# Shaping a minibinder for a Nocardia acyl carrier protein

The target is an acyl carrier protein from Nocardia. Its site is a mostly helical surface, where hydrophobic side chains lie beside acidic ones and a short loop.

Target sequence: MSSWLNDKLRSVLQKDLALDVENIGPDDRLIEDLGMDSVAFAIALVAIEDHTGLQLSGQQLMECRTVGEVDALFRVALAGGPGLSADT

Starting minibinder, 76 residues: SLRARIRKDVLEVADLLPPVIKKFIHELVDEFIDKYADALIIILLKAKSESLRRDAITMVINHYWEKNKDAFLANN

Co-folded model of the target and the binder:
């Protein structure tokens, strides 16, 4: 149950990175708590673009320390996304 | 083949890297692909721009280099 987590980011973490997303909280650190290495970041970068169209740099993603920070980056980038740009 | 496309992409990226890493990858490309096949397949199929694909492959190459550089340098 990760209702705080964007559904597409959840899919990246679970399906592309094989992480146990049901036990991940927003303060979990990508490297120290989830064990992500450079390969995991490379997969995440590509999978994020594939799922969302977001063209993040590797530096932007690696500057995020926790899952919550990545989710916040997602929310900012998707602010004009699924339901926001339809009326404006 | 998919492996042939991966090999081509990996070597193209390696040719842009410092000479020692270029040599390292050219000598060990098949072992590298075997070890990181799942990540490389995801990158090949899902990266929508050449820049993103190259960045992602570079990150995997650098990871492999950092894990193996001491042994490689001792033999070269």
């Amino acid at each position: 149950m990760s209702s705080w987590l964007n559904d597409k980011l959840r899919s990246v973490l679970q399906k592309d990175l094989a992480l146990d997303v049901e036990n991940i909280g927003p303060d979990d650190r990508l490297i120290e708590d989830l064990g992500m290495d450079s390969v995991a970041f490379a997969i995440a970068l590509v999978a994020i673009e594939d799922h969302t169209g977001l063209q993040l740099s590797g530096q932007q993603l690696m500057e995020c320390r926790t899952v919550g920070e990545v989710d916040a980056l997602f929310r900012v980038a998707l602010a004009g996304g699924p339901g926001l740009s339809a009326d404006t | 083949s998919l492996r042939a496309r991966i090999r081509k992409d990996v070597l193209e990226v390696a040719d842009l890297l410092p000479p020692v890493i270029k040599k390292f990858i050219h000598e060990l490309v098949d072992e590298f692909i075997d070890k990181y096949a799942d990540a490389l397949i995801i990158i090949l199929l899902k990266a929508k721009s050449e820049s993103l694909r190259r960045d992602a492959i570079t990150m995997v190459i650098n990871h492999y280099w950092e894990k193996n550089k001491d042994a490689f340098l001792a033999n070269n």

Every structure and every effect on binding here is computed, not measured. Each design is compared with the reference, the best design so far, which is initially the starting sequence. Swaps carry forward only when their design becomes the reference.

## 1. Y36→A + A39→M

What happens when binder helix 2 takes Y36→A + A39→M?

Result: The design ranks lower. It removes an aromatic ring and lengthens a nearby side chain, but neither binder is placed reliably on the target, so contacts cannot explain the loss.

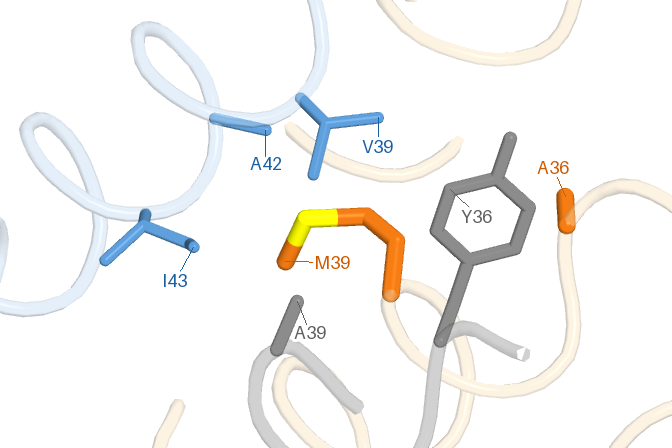
Y36→A + A39→M beside target V39, A42 and I43, with old side chains gray, new ones orange and target residues blue. These views use one predicted model apiece and draw its polar contacts as dashes; the description keeps to bonds found in a majority of the models.

## 2. A47→R + A56→P

How does A47→R + A56→P, in the binder's loop and helix 3, fare?

Result: Predicted affinity is lower. Proline may disrupt the helix, but the docking remains uncertain and neither swap is tested alone.

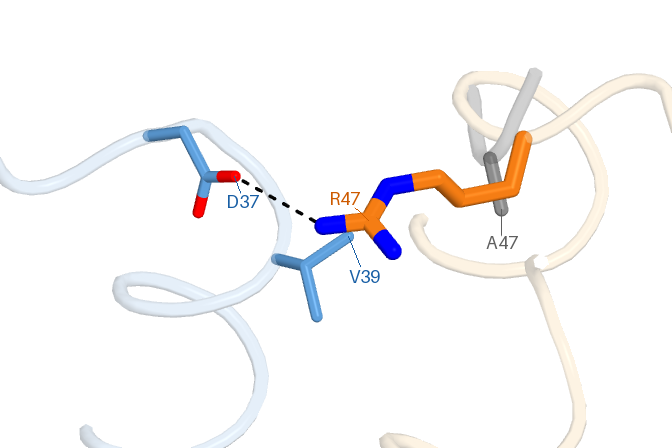
A47→R near target D37 and V39, with the old binder laid onto the new pose.

## 3. H63→G

What does H63→G do in helix 3?

Result: It is predicted to strengthen binding greatly, and this design becomes the reference. The binder now has a defined placement, with G63 just grazing target S38. Histidine's rigid ring may have fitted poorly there.

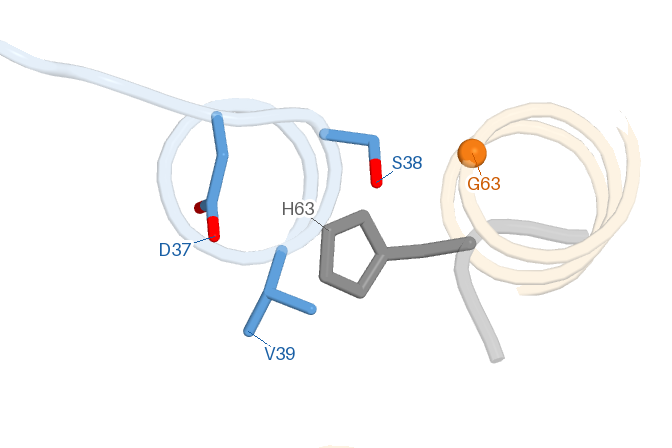
H63→G beside target D37, S38 and V39.

## 4. S51→Y + D55→E

How does helix 3 respond to the larger residues of S51→Y + D55→E?

Result: The pair is expected to enhance affinity, and both swaps enter the reference. Binder E55 keeps the hydrogen bond to target G58's backbone and adds packing against L45 and S57. Binder positions 49 and 51 lose hydrogen bonds to target Q55, while S49 gains a backbone hydrogen bond to target E49. Y51 finds no lasting partner, though credit cannot be divided.

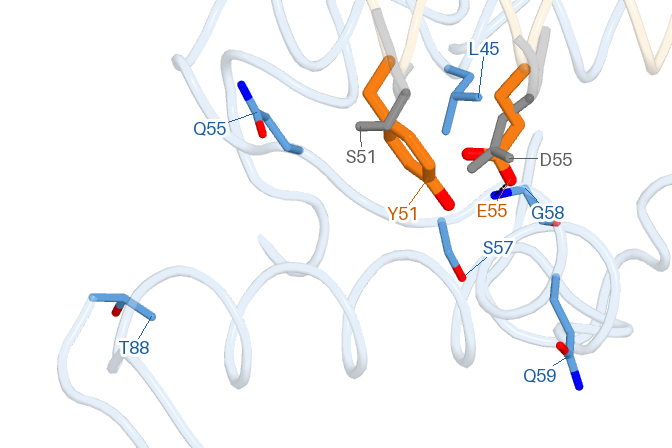
S51→Y + D55→E with target L45, Q55, S57 and G58.

## 5. K46→N + S49→H

What follows from K46→N + S49→H, where helix 2 runs into the loop?

Result: Predicted affinity is much lower. In the reference, binder K46 forms salt bridges with target D16 and D50, and binder S49 hydrogen-bonds to target E49. The variant cannot be docked with confidence, plausibly because it matches this acidic patch poorly.

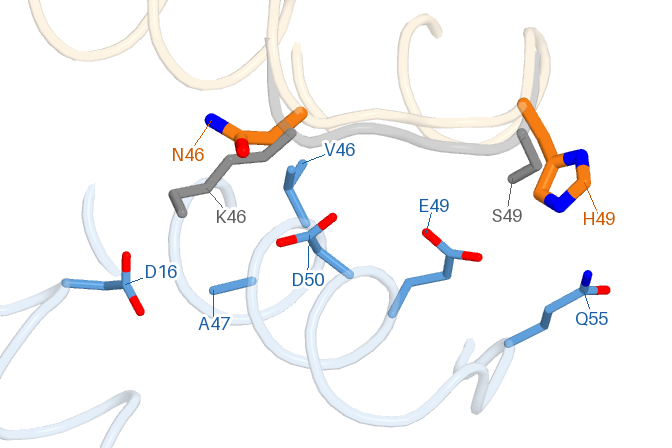
K46→N + S49→H with target D16, E49 and D50.

## 6. K48→S

What comes of shortening a loop side chain with K48→S?

Result: The swap is predicted to impair binding severely. Serine hydrogen-bonds to target E49 but gives up lysine's packing, backbone hydrogen bond and salt bridge to target D50. Neighbouring binder S49 also loses its bonds to E49, suggesting that a long side chain helps seat the whole loop.

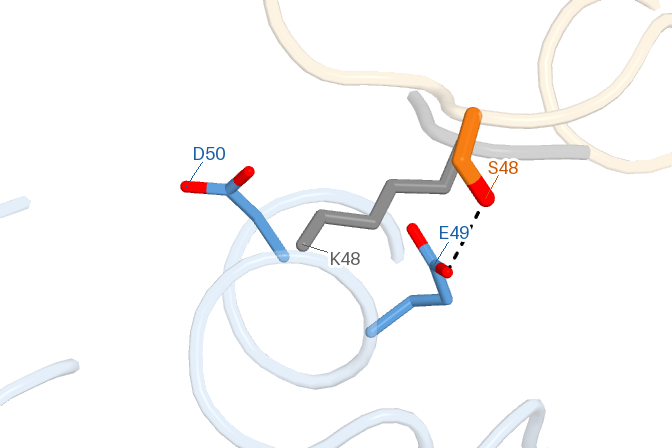
K48→S beside target E49 and D50.

## 7. A39→E + E55→L

Where does A39→E + E55→L, spanning helices 2 and 3, land?

Result: It ranks far lower. Binder L55 loses the hydrogen bond to target G58 and only brushes L45, while binder E39 presses a charge against hydrophobic target V39 and I43. Either could be costly.

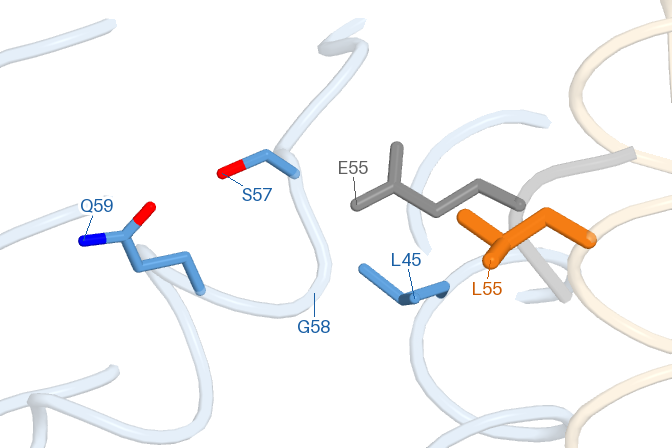
E55→L with target L45, S57 and G58.

## 8. K35→E

Does reversing a charge in helix 2 with K35→E matter?

Result: Predicted affinity is essentially unchanged, and the reference stays. Neither side chain holds a contact with the target, which probably explains the indifference.

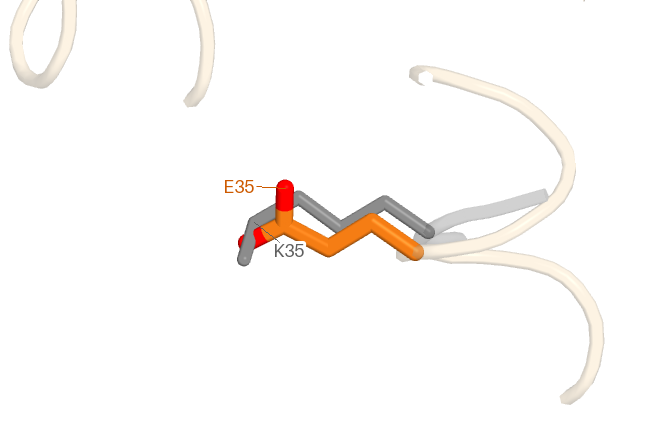
K35→E, with no target residue near enough to draw.

## 9. K46→N + L52→Y

What about K46→N + L52→Y, on either side of the loop?

Result: Binding is predicted to weaken sharply, and the binder sits differently. N46 lacks the salt bridges to target D16 and D50, while position 52 leaves target L45, E49 and Q55 for D37 and V39. Lost charge, added bulk or both may drive the shift.

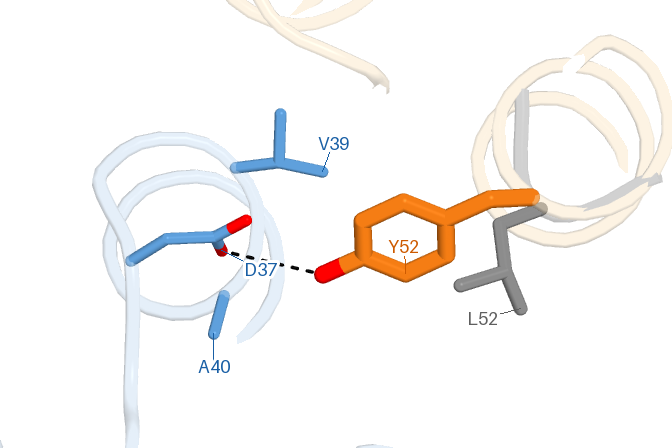
L52→Y near target D37, V39 and A40, with the old binder laid onto the new pose.

## 10. G63→Q

What if G63→Q puts a side chain back on helix 3?

Result: The design ranks about level, so glycine stays. Glutamine packs along target D37, S38 and V39 and hydrogen-bonds to them, for no clear predicted gain. Its tolerance suggests that histidine's trouble was shape or chemistry more than size.

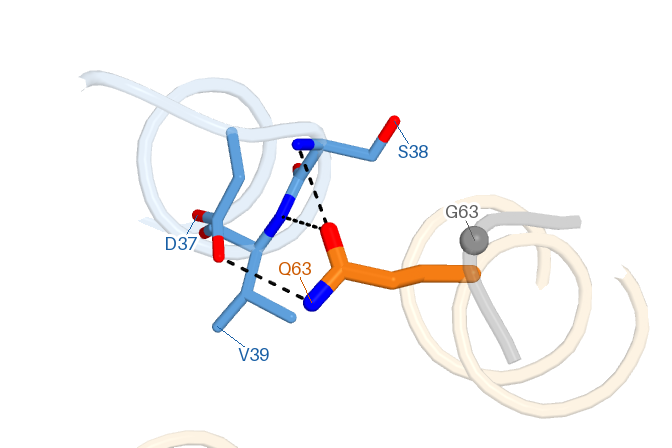
G63→Q beside target D37, S38 and V39.

## 11. M59→Y

How does M59→Y, midway along helix 3, compare?

Result: It is expected to reduce affinity greatly. Methionine nestles among target F41, A42, G58 and M62, whereas tyrosine leaves the binder's placement uncertain. This pocket probably suits a flexible, nonpolar chain better than a broad ring.

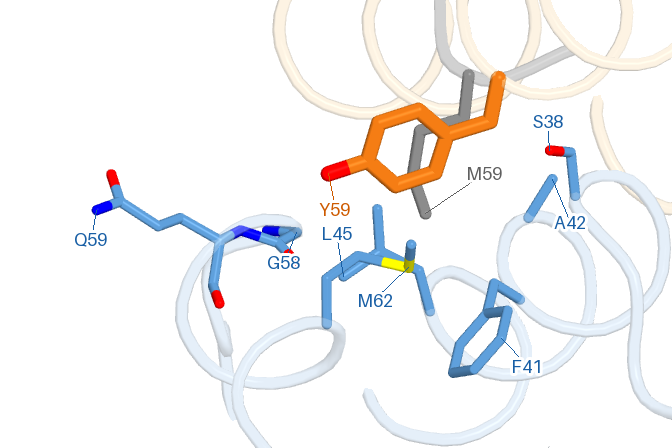
M59→Y among target F41, A42, G58 and M62.

## 12. Y36→N + K67→R

What is the effect of Y36→N + K67→R, in helices 2 and 3?

Result: Predicted binding hardly moves, and neither swap is kept. Binder N36 retains only a trace of tyrosine's contact with target V39, and position 67 skims the target either way. Both positions appear peripheral.

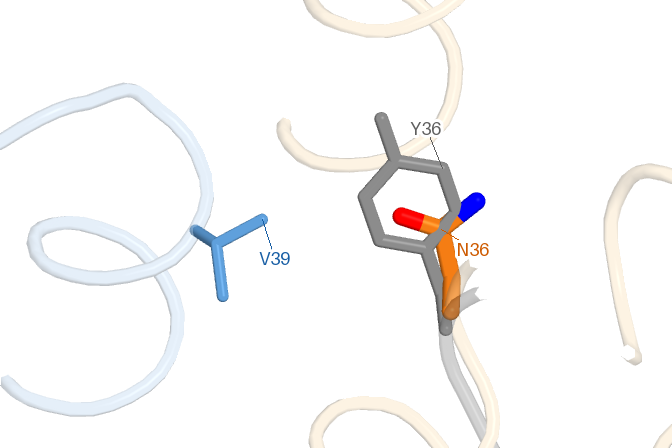
Y36→N beside target V39.

## 13. L52→T + V60→F

How does helix 3 take L52→T + V60→F?

Result: The design ranks far lower. Binder T52 adds a hydrogen bond to target E49 and F60 reaches target A42, but binder I42 and K46 lose packing against target I43, V46 and A47. The ring may displace helix 2, or threonine may be too polar here.

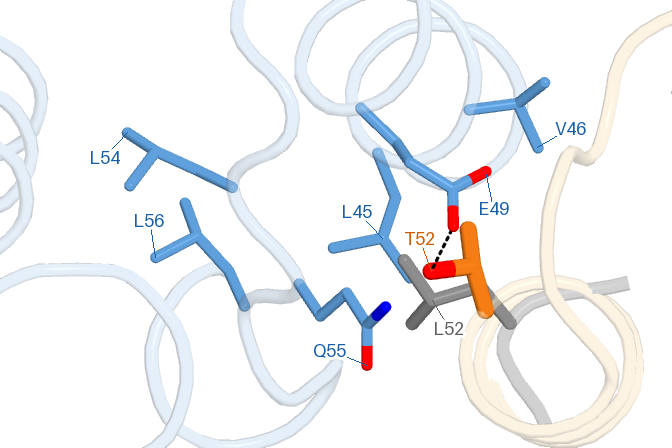
L52→T with target L45, V46 and E49.

## 14. L52→V + E55→D

What happens when L52→V + E55→D shortens two helix 3 side chains?

Result: The pair is predicted to improve binding and joins the reference. Binder V52 keeps leucine's partners and adds target V46, D55 retains the hydrogen bond to target G58, and Y51 now rests on target Q55 and S57. Shorter chains may let the helix settle closer, although binder K46 loses packing.

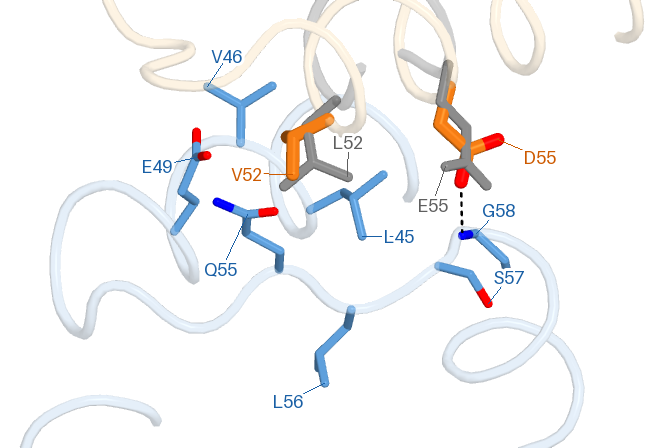
L52→V + E55→D with target L45, V46, E49 and G58.

## 15. K48→Q

What does removing the loop's charge with K48→Q do?

Result: Predicted affinity is about the same, and lysine stays. Glutamine preserves the backbone hydrogen bond and packing with target E49 and hydrogen-bonds to D50, which gains a salt bridge from binder K46. Set beside serine, this suggests that reach matters more than charge.

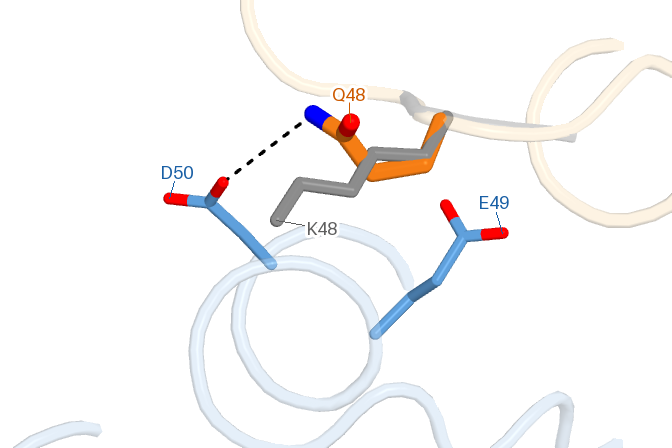
K48→Q beside target E49 and D50.

## 16. S49→Y

And S49→Y, one step along the loop?

Result: It is predicted to impair binding heavily. Tyrosine lies against target E49 and Q55 and keeps the backbone hydrogen bond, but serine's side-chain bond to E49 disappears. Binder K46 trades its salt bridge from target D16 to D50 and binder K48 loses packing, so the ring may unsettle its neighbours.

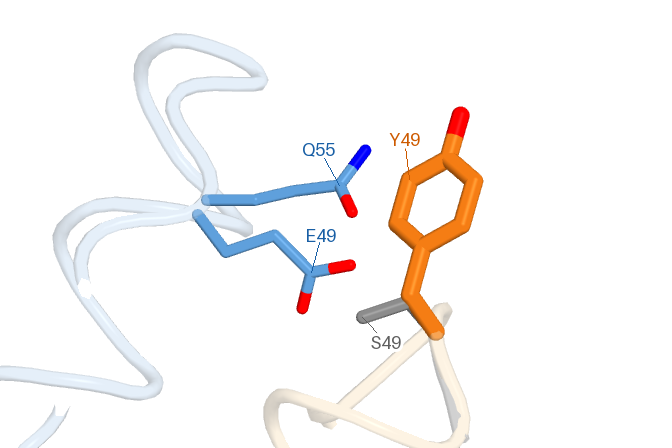
S49→Y beside target E49 and Q55.

## 17. Y51→E + V52→L

How does Y51→E + V52→L fare, early in helix 3?

Result: Predicted affinity is lower. Binder E51 scarcely reaches target Q55, L52 loses target V46, and the loop's backbone hydrogen bonds to target E49 vanish. Tyrosine and valine may together help position the loop.

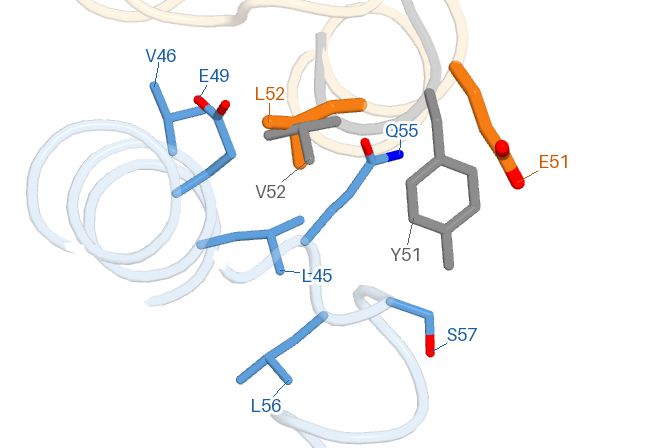
Y51→E + V52→L with target V46, E49, Q55 and S57.

## 18. D55→S + A56→L

What do the adjacent helix 3 swaps D55→S + A56→L bring?

Result: They are expected to reduce affinity substantially, and no reliable binding arrangement emerges. Leucine may crowd target A42, where alanine fitted, and serine may fall short of target G58's backbone.

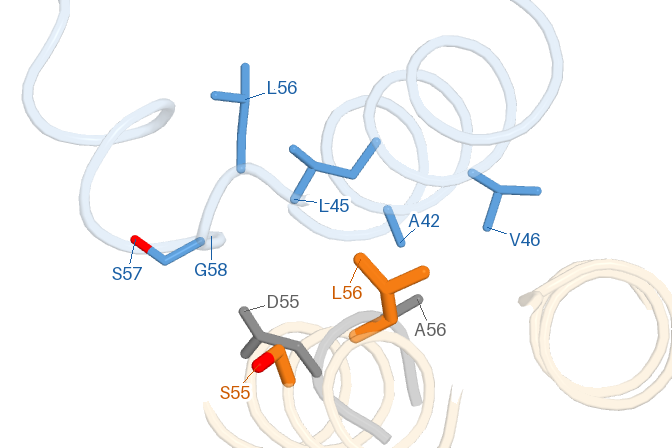
D55→S + A56→L with target A42, L45 and G58.

## What does this target want?

Design 14 is the best overall and ranks far higher than the start. It carries S51→Y + L52→V + H63→G, with position 55 back at aspartate.

Final sequence: SLRARIRKDVLEVADLLPPVIKKFIHELVDEFIDKYADALIIILLKAKSEYVRRDAITMVINGYWEKNKDAFLANN

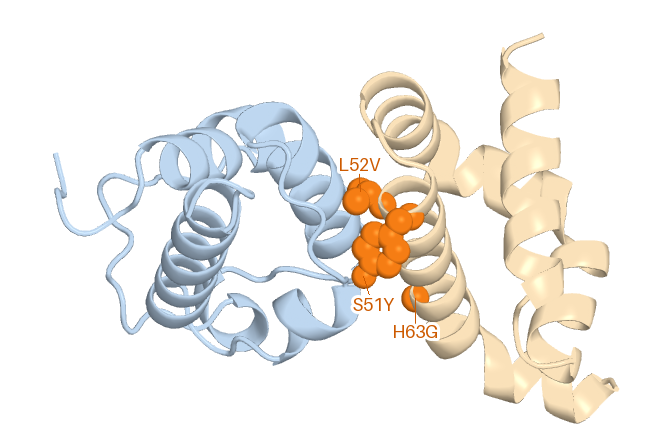
The final complex, with the target pale blue, the binder pale orange and side chains differing from the start as orange spheres.

Along binder helix 3, the predictions favor compact or flexible nonpolar residues: V52 against target L45 and V46, A56 against target A42, and M59 beside target F41 and M62. An acidic residue at binder position 55 bonds to target G58's backbone, and binder Y51 covers target Q55 and S57. From helix 2, binder I42 and I43 add hydrophobic packing.

At the acidic patch, they favor binder K46 opposite target D16, a long polar residue at 48 and a small hydrogen-bonding one at 49, facing target E49 and D50.

Single swaps argue against binder H63, S48, Y49 and Y59. Binder N46, L55, and proline or leucine at 56 also look unfavorable, though each appears only alongside another swap.